# A nanobody against acyloxyacyl hydrolase

The surface covered by the binder on this acyloxyacyl hydrolase from Pseudomonadota is made of strands and their adjoining loops. It mixes acidic and basic side chains with several asparagines and a few hydrophobic residues. All complexes described here are computed models, and the outcomes drawn from them are predictions, not measurements.

Target sequence: MYSKFIKSLSIVTLLLTSISTARSEGFTYSIGNFDHSDDKKKAAMFQLDYDSDRKLFGSPIGDFKPVIGFLLTEDKAKYGYAGVRIDYKLANNSILISPSFTPGVYGKGDGKDLGHAIEFKSQVRAALNLSPTANIGISYSHISNASLGNKNPGANNYSIGFQKNF

Starting nanobody: QVQLVESGGGLVQAGGSLRLSCAASGLTFSSYTMGWFRQAPGKEREFVAAITTDGSADYADSVKGRFTISRDNSKNTQYLQMNSLKPEDTAVYYCAASPGPYYYRPSWWDYWGQGTQVTVSS

Predicted starting complex, target first:
């Protein structure tokens, strides 16, 4: 499982980097704590996001841009998602604040039962520019099934992430 | 009100040269990173070159060695010297400005000019 997973992740990363020559794209690699407030169910997590600079539509609160990604935990929980984000630039473009909302599909593995396979992630990322192609930031997220299941325990997550753009 | 005005575009034969200028007003020019982007028909706007406040230059791989960006803070103007032009350099060229850090992504640049057409014939 581990080596097949690494090969699969490498293939997806290669495919995403090869299509990025057509648009300004970015990958965010994050490590953190899944459900950090639950001493019995908290777990280390890895999150990989693909951000496109393509505007889907505008609004009074900003331009909505696509994001797709996945999240894995040490307890083999898996969550794949796609949705939208807004990028706010602050402090003379030194700080990026990026709220996002990403519906997806969750599998608990040996980890926390979230009460439904369909889950919704609300996230805020705050990042600092490191170079013309890179930033580093912290994120806080909440995952909820929005009462689609009989129970909705949810998960609260924090992470540190590095973004590379091209 | 910030304004960026490009000039110097035109028609040129392959192997030729053009010099683009971008005059800026309404900002403290010496405090801005200046840049050039281009957009060919049916393609997305792409990074060409940038020059930071300290004069450090950065270039897209496709133009490195052929294009030179420069700035003159006393004239609030940046320049793009384009040498050894190829038909694939045909595009609308846009001047851009960022008050702080910059990315190759167009969305990170706060101010834009209206663009100047560069056409390179074979």
């Amino acid at each position: 499982m581990y080596s097949k997973f690494i090969k699969s992740l490498s293939i997806v990363t290669l495919l995403l980097t090869s299509i990025s020559t057509a648009r300004s794209e970015g990958f965010t690699y994050s490590i953190g704590n899944f459900d950090h407030s639950d001493d019995k169910k908290k777990a280390a997590m890895f999150q990989l996001d693909y951000d496109s600079d393509r505007k889907l539509f505008g609004s009074p609160i900003g331009d909505f841009k696509p994001v797709i990604g996945f999240l894995l935990t040490e307890d083999k929980a898996k969550y794949g998602y796609a949705g939208v984000r807004i990028d706010y630039k602050l402090a003379n473009n030194s700080i990026l604040i990026s709220p996002s909302f990403t519906p997806g599909v969750y599998g608990k593995g040996d980890g926390k039962d979230l009460g439904h396979a369909i889950e919704f992630k609300s996230q805020v990322r705050a990042a600092l520019n490191l170079s013309p192609t890179a930033n580093i930031g912290i994120s806080y997220s909440h995952i909820s099934n929005a009462s689609l299941g009989n129970k909705n325990p949810g998960a609260n997550n924090y992470s540190i992430g590095f973004q590379k753009n091209f | 009100q910030v304004q960026l005005v490009e000039s110097g575009g035109g028609l040129v034969q392959a192997g030729g040269s053009l010099r683009l200028s971008c005059a800026a007003s309404g900002l403290t020019f010496s405090s801005y990173t200046m840049g050039w982007f281009r957009q060919a028909p049916g393609k997305e706007r792409e990074f060409v070159a940038a020059i930071t406040t300290d004069g450090s230059a950065d270039y897209a791989d496709s133009v490195k060695g052929r294009f030179t960006i420069s700035r003159d803070n006393s004239k609030n103007t940046q320049y793009l010297q384009m040498n050894s032009l190829k038909p694939e350099d045909t595009a609308v060229y846009y001047c851009a400005a960022s008050p702080g850090p910059y990315y190759y992504r167009p969305s990170w640049w706060d101010y834009w000019g209206q663009g100047t057409q560069v056409t390179v014939s074979s």

Numbering runs sequentially along each chain and follows no antibody scheme. Each variant is made from and compared with the baseline, the best design so far.

## 1. Y104V

The starting nanobody has no reliable pose, so Y104, in its CDR3 loop, has no assignable contacts. What does Y104V do?

The modelled interface improves greatly, and this variant becomes the baseline. V104 rests against target R23, P132, T133 and N165, and its backbone hydrogen-bonds to that of P132. A less bulky, nonaromatic side chain probably lets the loop settle here.

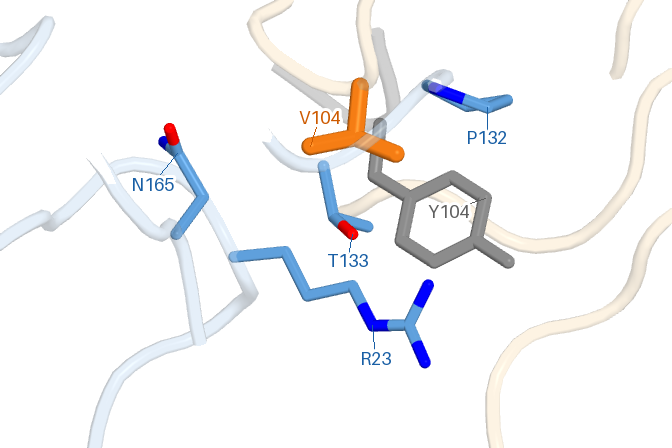
Y104V is shown with target R23, P132, T133 and N165, the old side chain in gray, the new in orange and the target's residues in blue. Dashes in these pictures mark polar contacts in a single prediction; only those that persist from model to model count as bonds in the text.

## 2. R105F

Binder R105 forms a salt bridge with target D51 and touches D53 and N165, but lies near the positive R85. How does R105F fare?

The modelled interface deteriorates sharply, and R105 stays. No dependable pose emerges, suggesting that the salt bridge is worth more than any relief from charge repulsion.

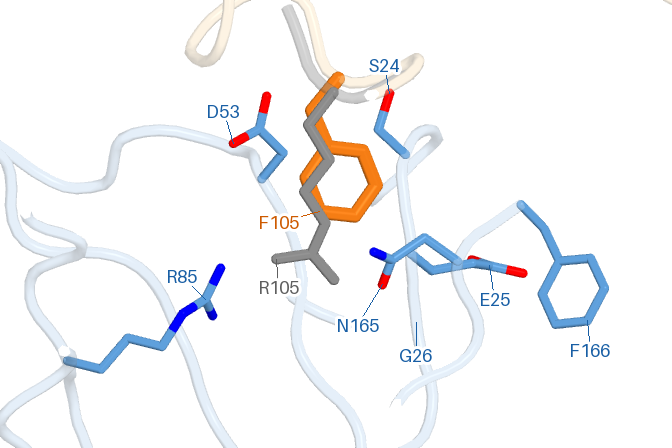
R105F appears among target residues including S24, D53, R85 and N165.

## 3. D110S

Binder D110 makes a salt bridge with target K89 and a hydrogen bond to N93. What follows from D110S?

A large deterioration follows, so D110 is kept. The variant cannot be placed with confidence. Serine is shorter and uncharged, and presumably cannot replace the carboxylate beside these two residues.

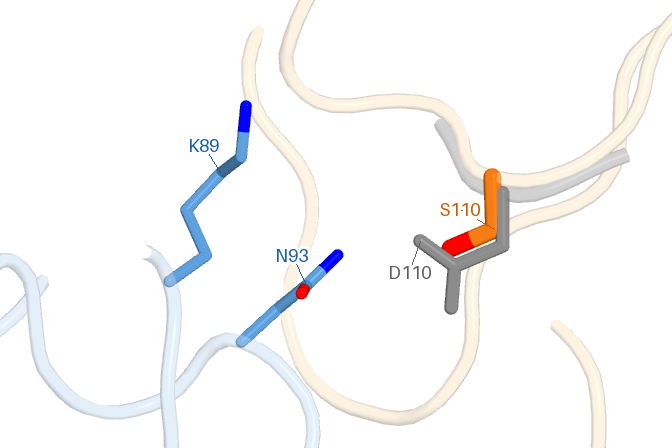
D110S is drawn beside target K89 and N93.

## 4. G100N

Binder G100 only grazes target N92. What happens when G100N adds a side chain?

The modelled interface improves, and N100 joins the baseline. It hydrogen-bonds to the backbone of target N92 and lies against N93. The pose also shifts: binder S98 gains a hydrogen bond to target N93, while binder Y102 meets target N129 and bonds to N135. Binder E46 leaves target A22, and binder Y103 leaves target N129 and T133. The benefit may come from both the new amide and this rearrangement.

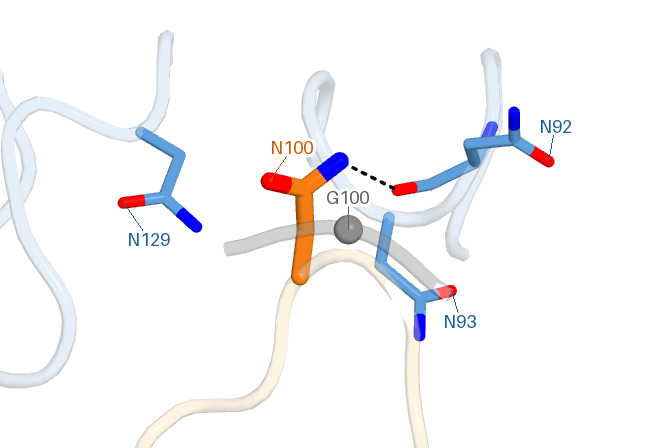
An overlay shows G100N with target N92, N93 and N129.

## 5. V104M

In the shifted pose, binder V104 touches target S24, N165 and F166. What is the effect of V104M?

This substitution improves the modelled interface and is carried forward. M104 lies against target F166, and its backbone hydrogen-bonds to S24. Flexible, unbranched methionine may fit against the aromatic ring while leaving the backbone better placed.

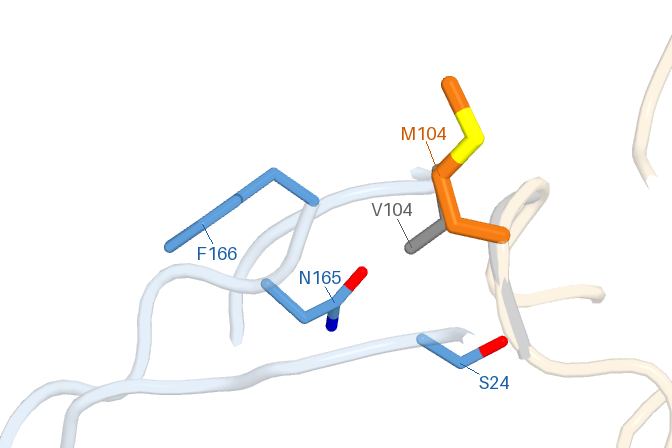
Target S24, N165 and F166 surround V104M.

## 6. P99T

Binder P99 sits against target N92. How does P99T compare?

The modelled interface deteriorates, and the baseline keeps proline. T99 makes a hydrogen bond to the backbone of target N92, so the contacts alone do not explain the loss. Proline's ring may hold CDR3 in a useful shape.

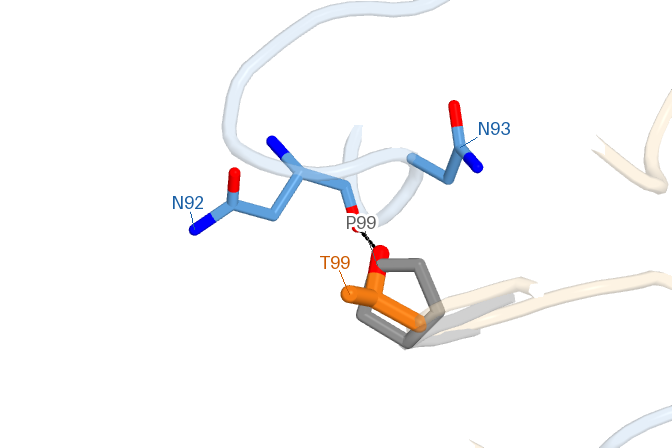
P99T is shown near target N92 and N93.

## 7. S107Y

Binder S107 hydrogen-bonds to target D53 and K89 through its backbone, and to D53 and K65 through its hydroxyl. What does S107Y bring?

It brings a marked deterioration and is dropped. Y107 touches all three residues but retains only the backbone bond to K89. Binder M104 loses its bond to target S24, and binder R105 moves its salt bridge from target D51 to D53, adding contacts with E25 and Q163. Tyrosine's distant hydroxyl probably cannot reproduce serine's close bonds.

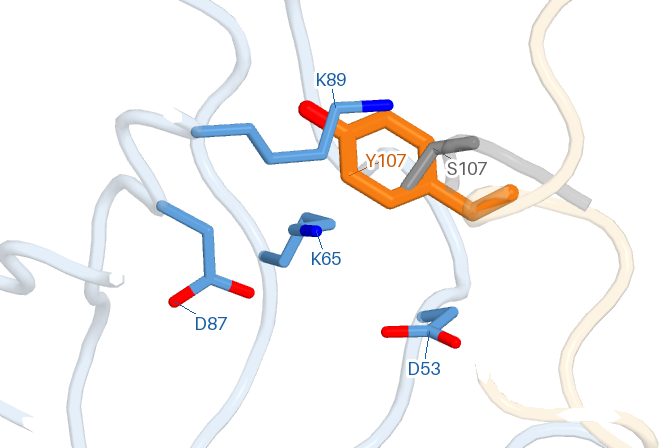
S107Y appears with target D53, K65, D87 and K89.

## 8. P99A

Binder P99 contacts target N92. What results from P99A, which leaves just a methyl side chain?

The modelled interface deteriorates greatly, so P99 remains. A99 hardly reaches target N92, although binder R105 gains a hydrogen bond to target N165. Reduced packing and a looser backbone are plausible causes.

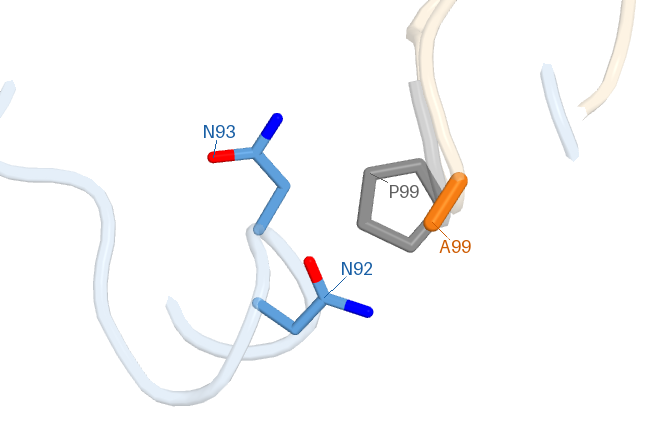
Target N92 and N93 are drawn beside P99A.

## 9. S107R

Binder S107 bonds to the acidic D53 and the basic K65 and K89 of the target. How is S107R received?

The deterioration is severe, and serine stays. The variant has no trustworthy pose. Arginine could in principle pair with D53, but it removes the hydroxyl and probably brings unwelcome bulk and charge near the lysines.

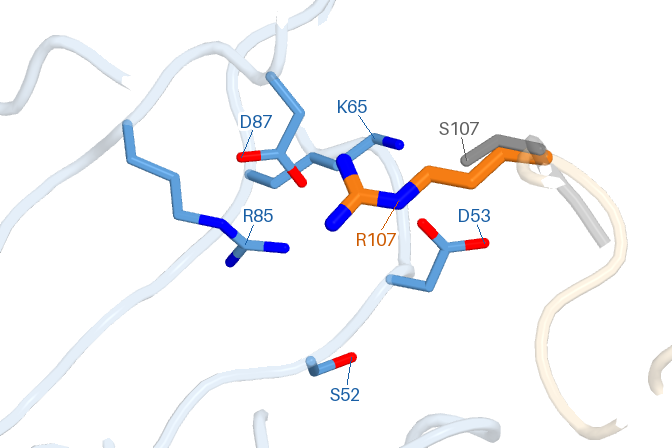
An overlay places S107R among target S52, D53, K65, R85 and D87.

## 10. R105K

Binder R105 now bonds to the backbone of target S24, pairs with D51, and touches S24, D53 and N165. What comes of R105K, which keeps the charge?

The modelled interface deteriorates steeply, leaving the baseline as it is. K105 preserves the packing and hydrogen-bonds to target N165, but loses the D51 salt bridge and the S24 bond while remaining near R85. Arginine's reach and broad guanidinium group seem to matter beyond charge alone.

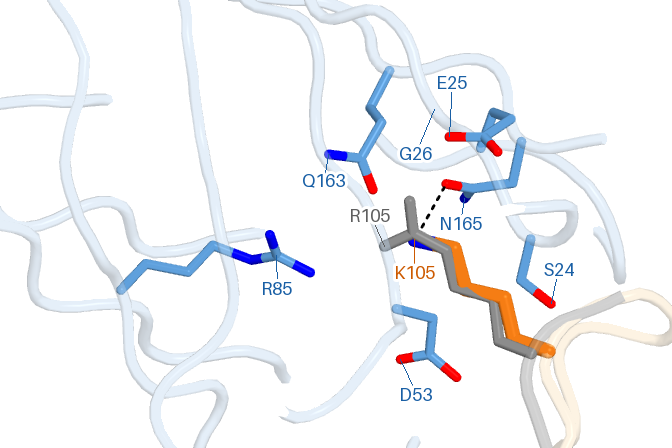
R105K is shown with target residues including S24, D53, R85 and N165.

## 11. S98W

Binder S98 hydrogen-bonds to target N93. Where does S98W lead?

It leads to a far poorer modelled interface, and S98 is retained. No reliable pose is found. Tryptophan likely sacrifices the hydrogen bond and crowds the target loop.

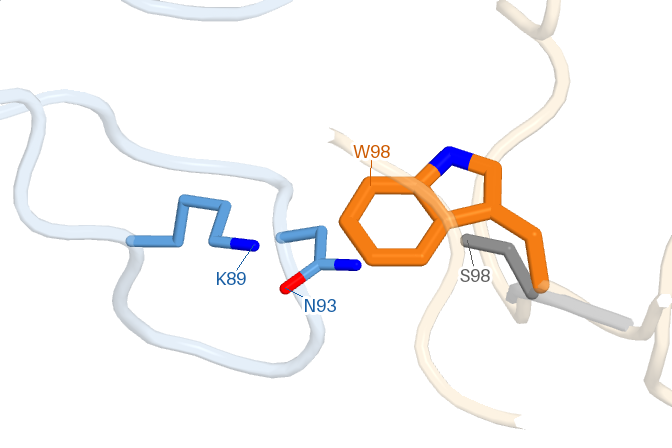
S98W is overlaid beside target K89 and N93.

## 12. Y103S

Binder Y103 rests on target P132, and their backbones share a hydrogen bond. What does Y103S change?

The modelled interface deteriorates heavily, so tyrosine is kept. The variant lacks a convincing pose. Serine could make the same backbone bond, which suggests that the ring contributes by packing against proline or supporting CDR3.

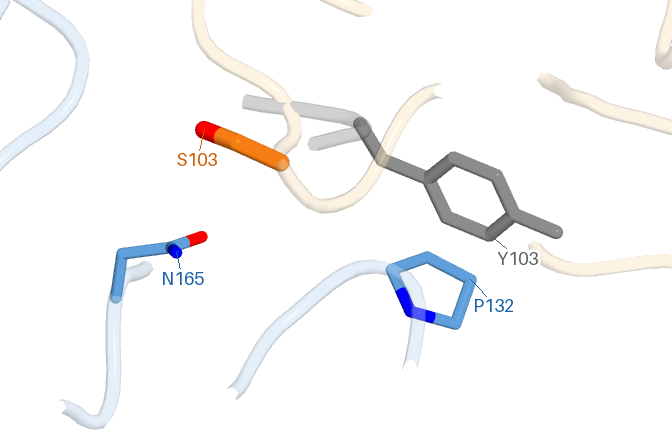
Y103S appears next to target P132 and N165.

## 13. P106Q

Binder P106 makes only glancing contact with target S24 and D53. How does P106Q turn out?

The modelled interface is essentially unchanged, and the baseline keeps P106. Q106 hydrogen-bonds through its backbone to target D53, a gain perhaps offset by lost rigidity.

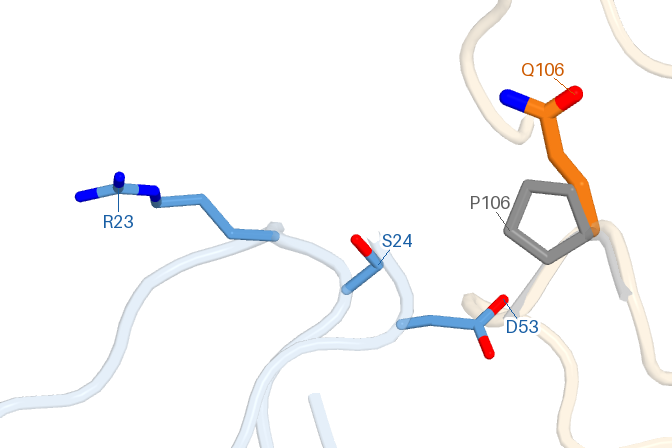
P106Q is drawn with target R23, S24 and D53.

## 14. S107K

Binder S107 links target D53, K65 and K89 by hydrogen bonds. What happens with S107K?

The modelled interface deteriorates drastically, and the substitution is discarded. There is no dependable pose to inspect. As with arginine, a long cation seems unable to stand in for a compact hydroxyl near two lysines.

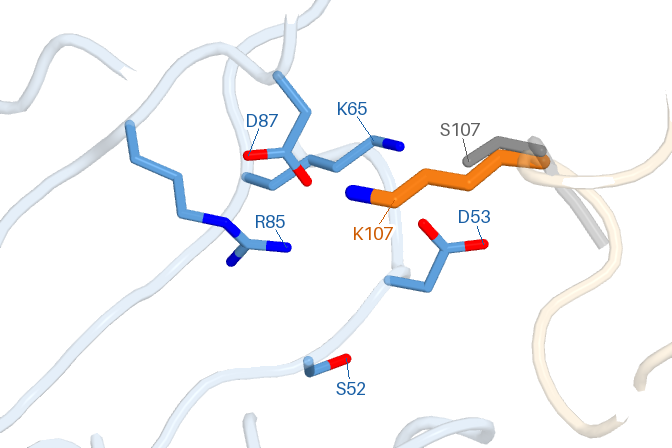
An overlay shows S107K with target S52, D53, K65, R85 and D87.

## 15. P99E

Binder P99 lies against the polar N92 of the target. What is the result of P99E?

A large deterioration results, and proline stays. E99 both touches and hydrogen-bonds to N92. Binder R105 also gains a bond to target N165, and binder P106 settles against target D53. These added contacts leave the loss unexplained, again pointing to a role for proline in shaping the loop.

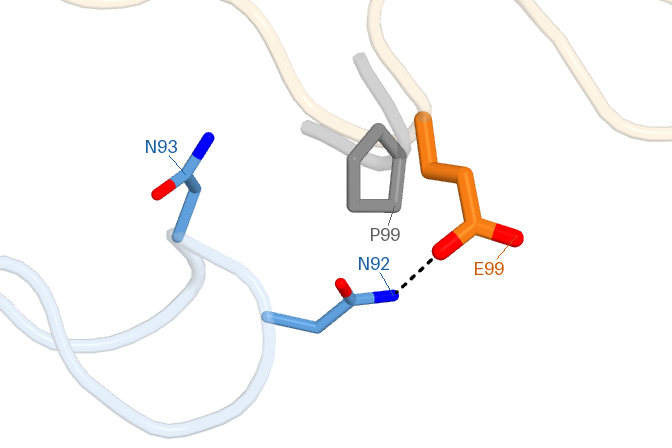
P99E appears alongside target N92 and N93.

## 16. S107A

The hydroxyl of binder S107 bonds to target D53 and K65, and its backbone to D53 and K89. What does S107A do by removing only the hydroxyl?

The modelled interface deteriorates greatly, and S107 is kept. A107 touches D53 but retains only the backbone bond to K89. Binder R105 trades its salt bridge with target D51 for one with D53, and picks up E25 and N165. Since alanine adds no bulk, the hydroxyl itself appears important.

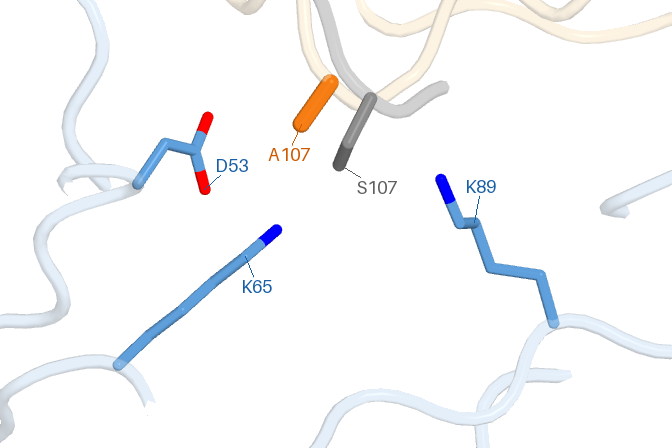
S107A is shown with target D53, K65 and K89.

## The resulting design

The best design carries G100N and Y104M, the latter reached by way of valine. Its modelled interface is far better than that of the start and is predicted with confidence.

Final nanobody: QVQLVESGGGLVQAGGSLRLSCAASGLTFSSYTMGWFRQAPGKEREFVAAITTDGSADYADSVKGRFTISRDNSKNTQYLQMNSLKPEDTAVYYCAASPNPYYMRPSWWDYWGQGTQVTVSS

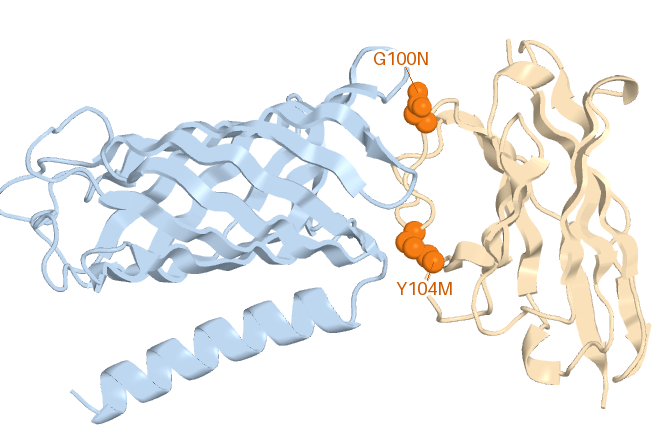
The whole final complex shows the target in pale blue and the binder in pale orange, with the side chains changed by G100N and Y104M as orange spheres.

## What this target wants from a binder

The predictions favor an interface carried by CDR3. At the target's charged patch, they favor arginine at binder position 105, reaching target D51 and the S24 backbone, and serine at 107, bonding to target D53, K65 and K89. Along the target's N92 and N93 loop, they favor a small hydroxyl at binder position 98, proline at 99, an amide at 100 and aspartate at 110.

Tyrosine suits binder position 103 against target P132, and flexible, hydrophobic methionine suits 104 against target F166. Binder Y102 bonds to target N129 and N135, and binder W108 covers target K89, N93 and L96, though neither is tested by substitution. Binder position 106 tolerates glutamine.

The models argue against tyrosine at 104, bulk at 98, trimming 103 or 110 to serine, and giving up P99, even for an extra hydrogen bond. They also disfavor the seemingly mild R105K and S107A, which keep charge or approximate size but lose specific polar contacts.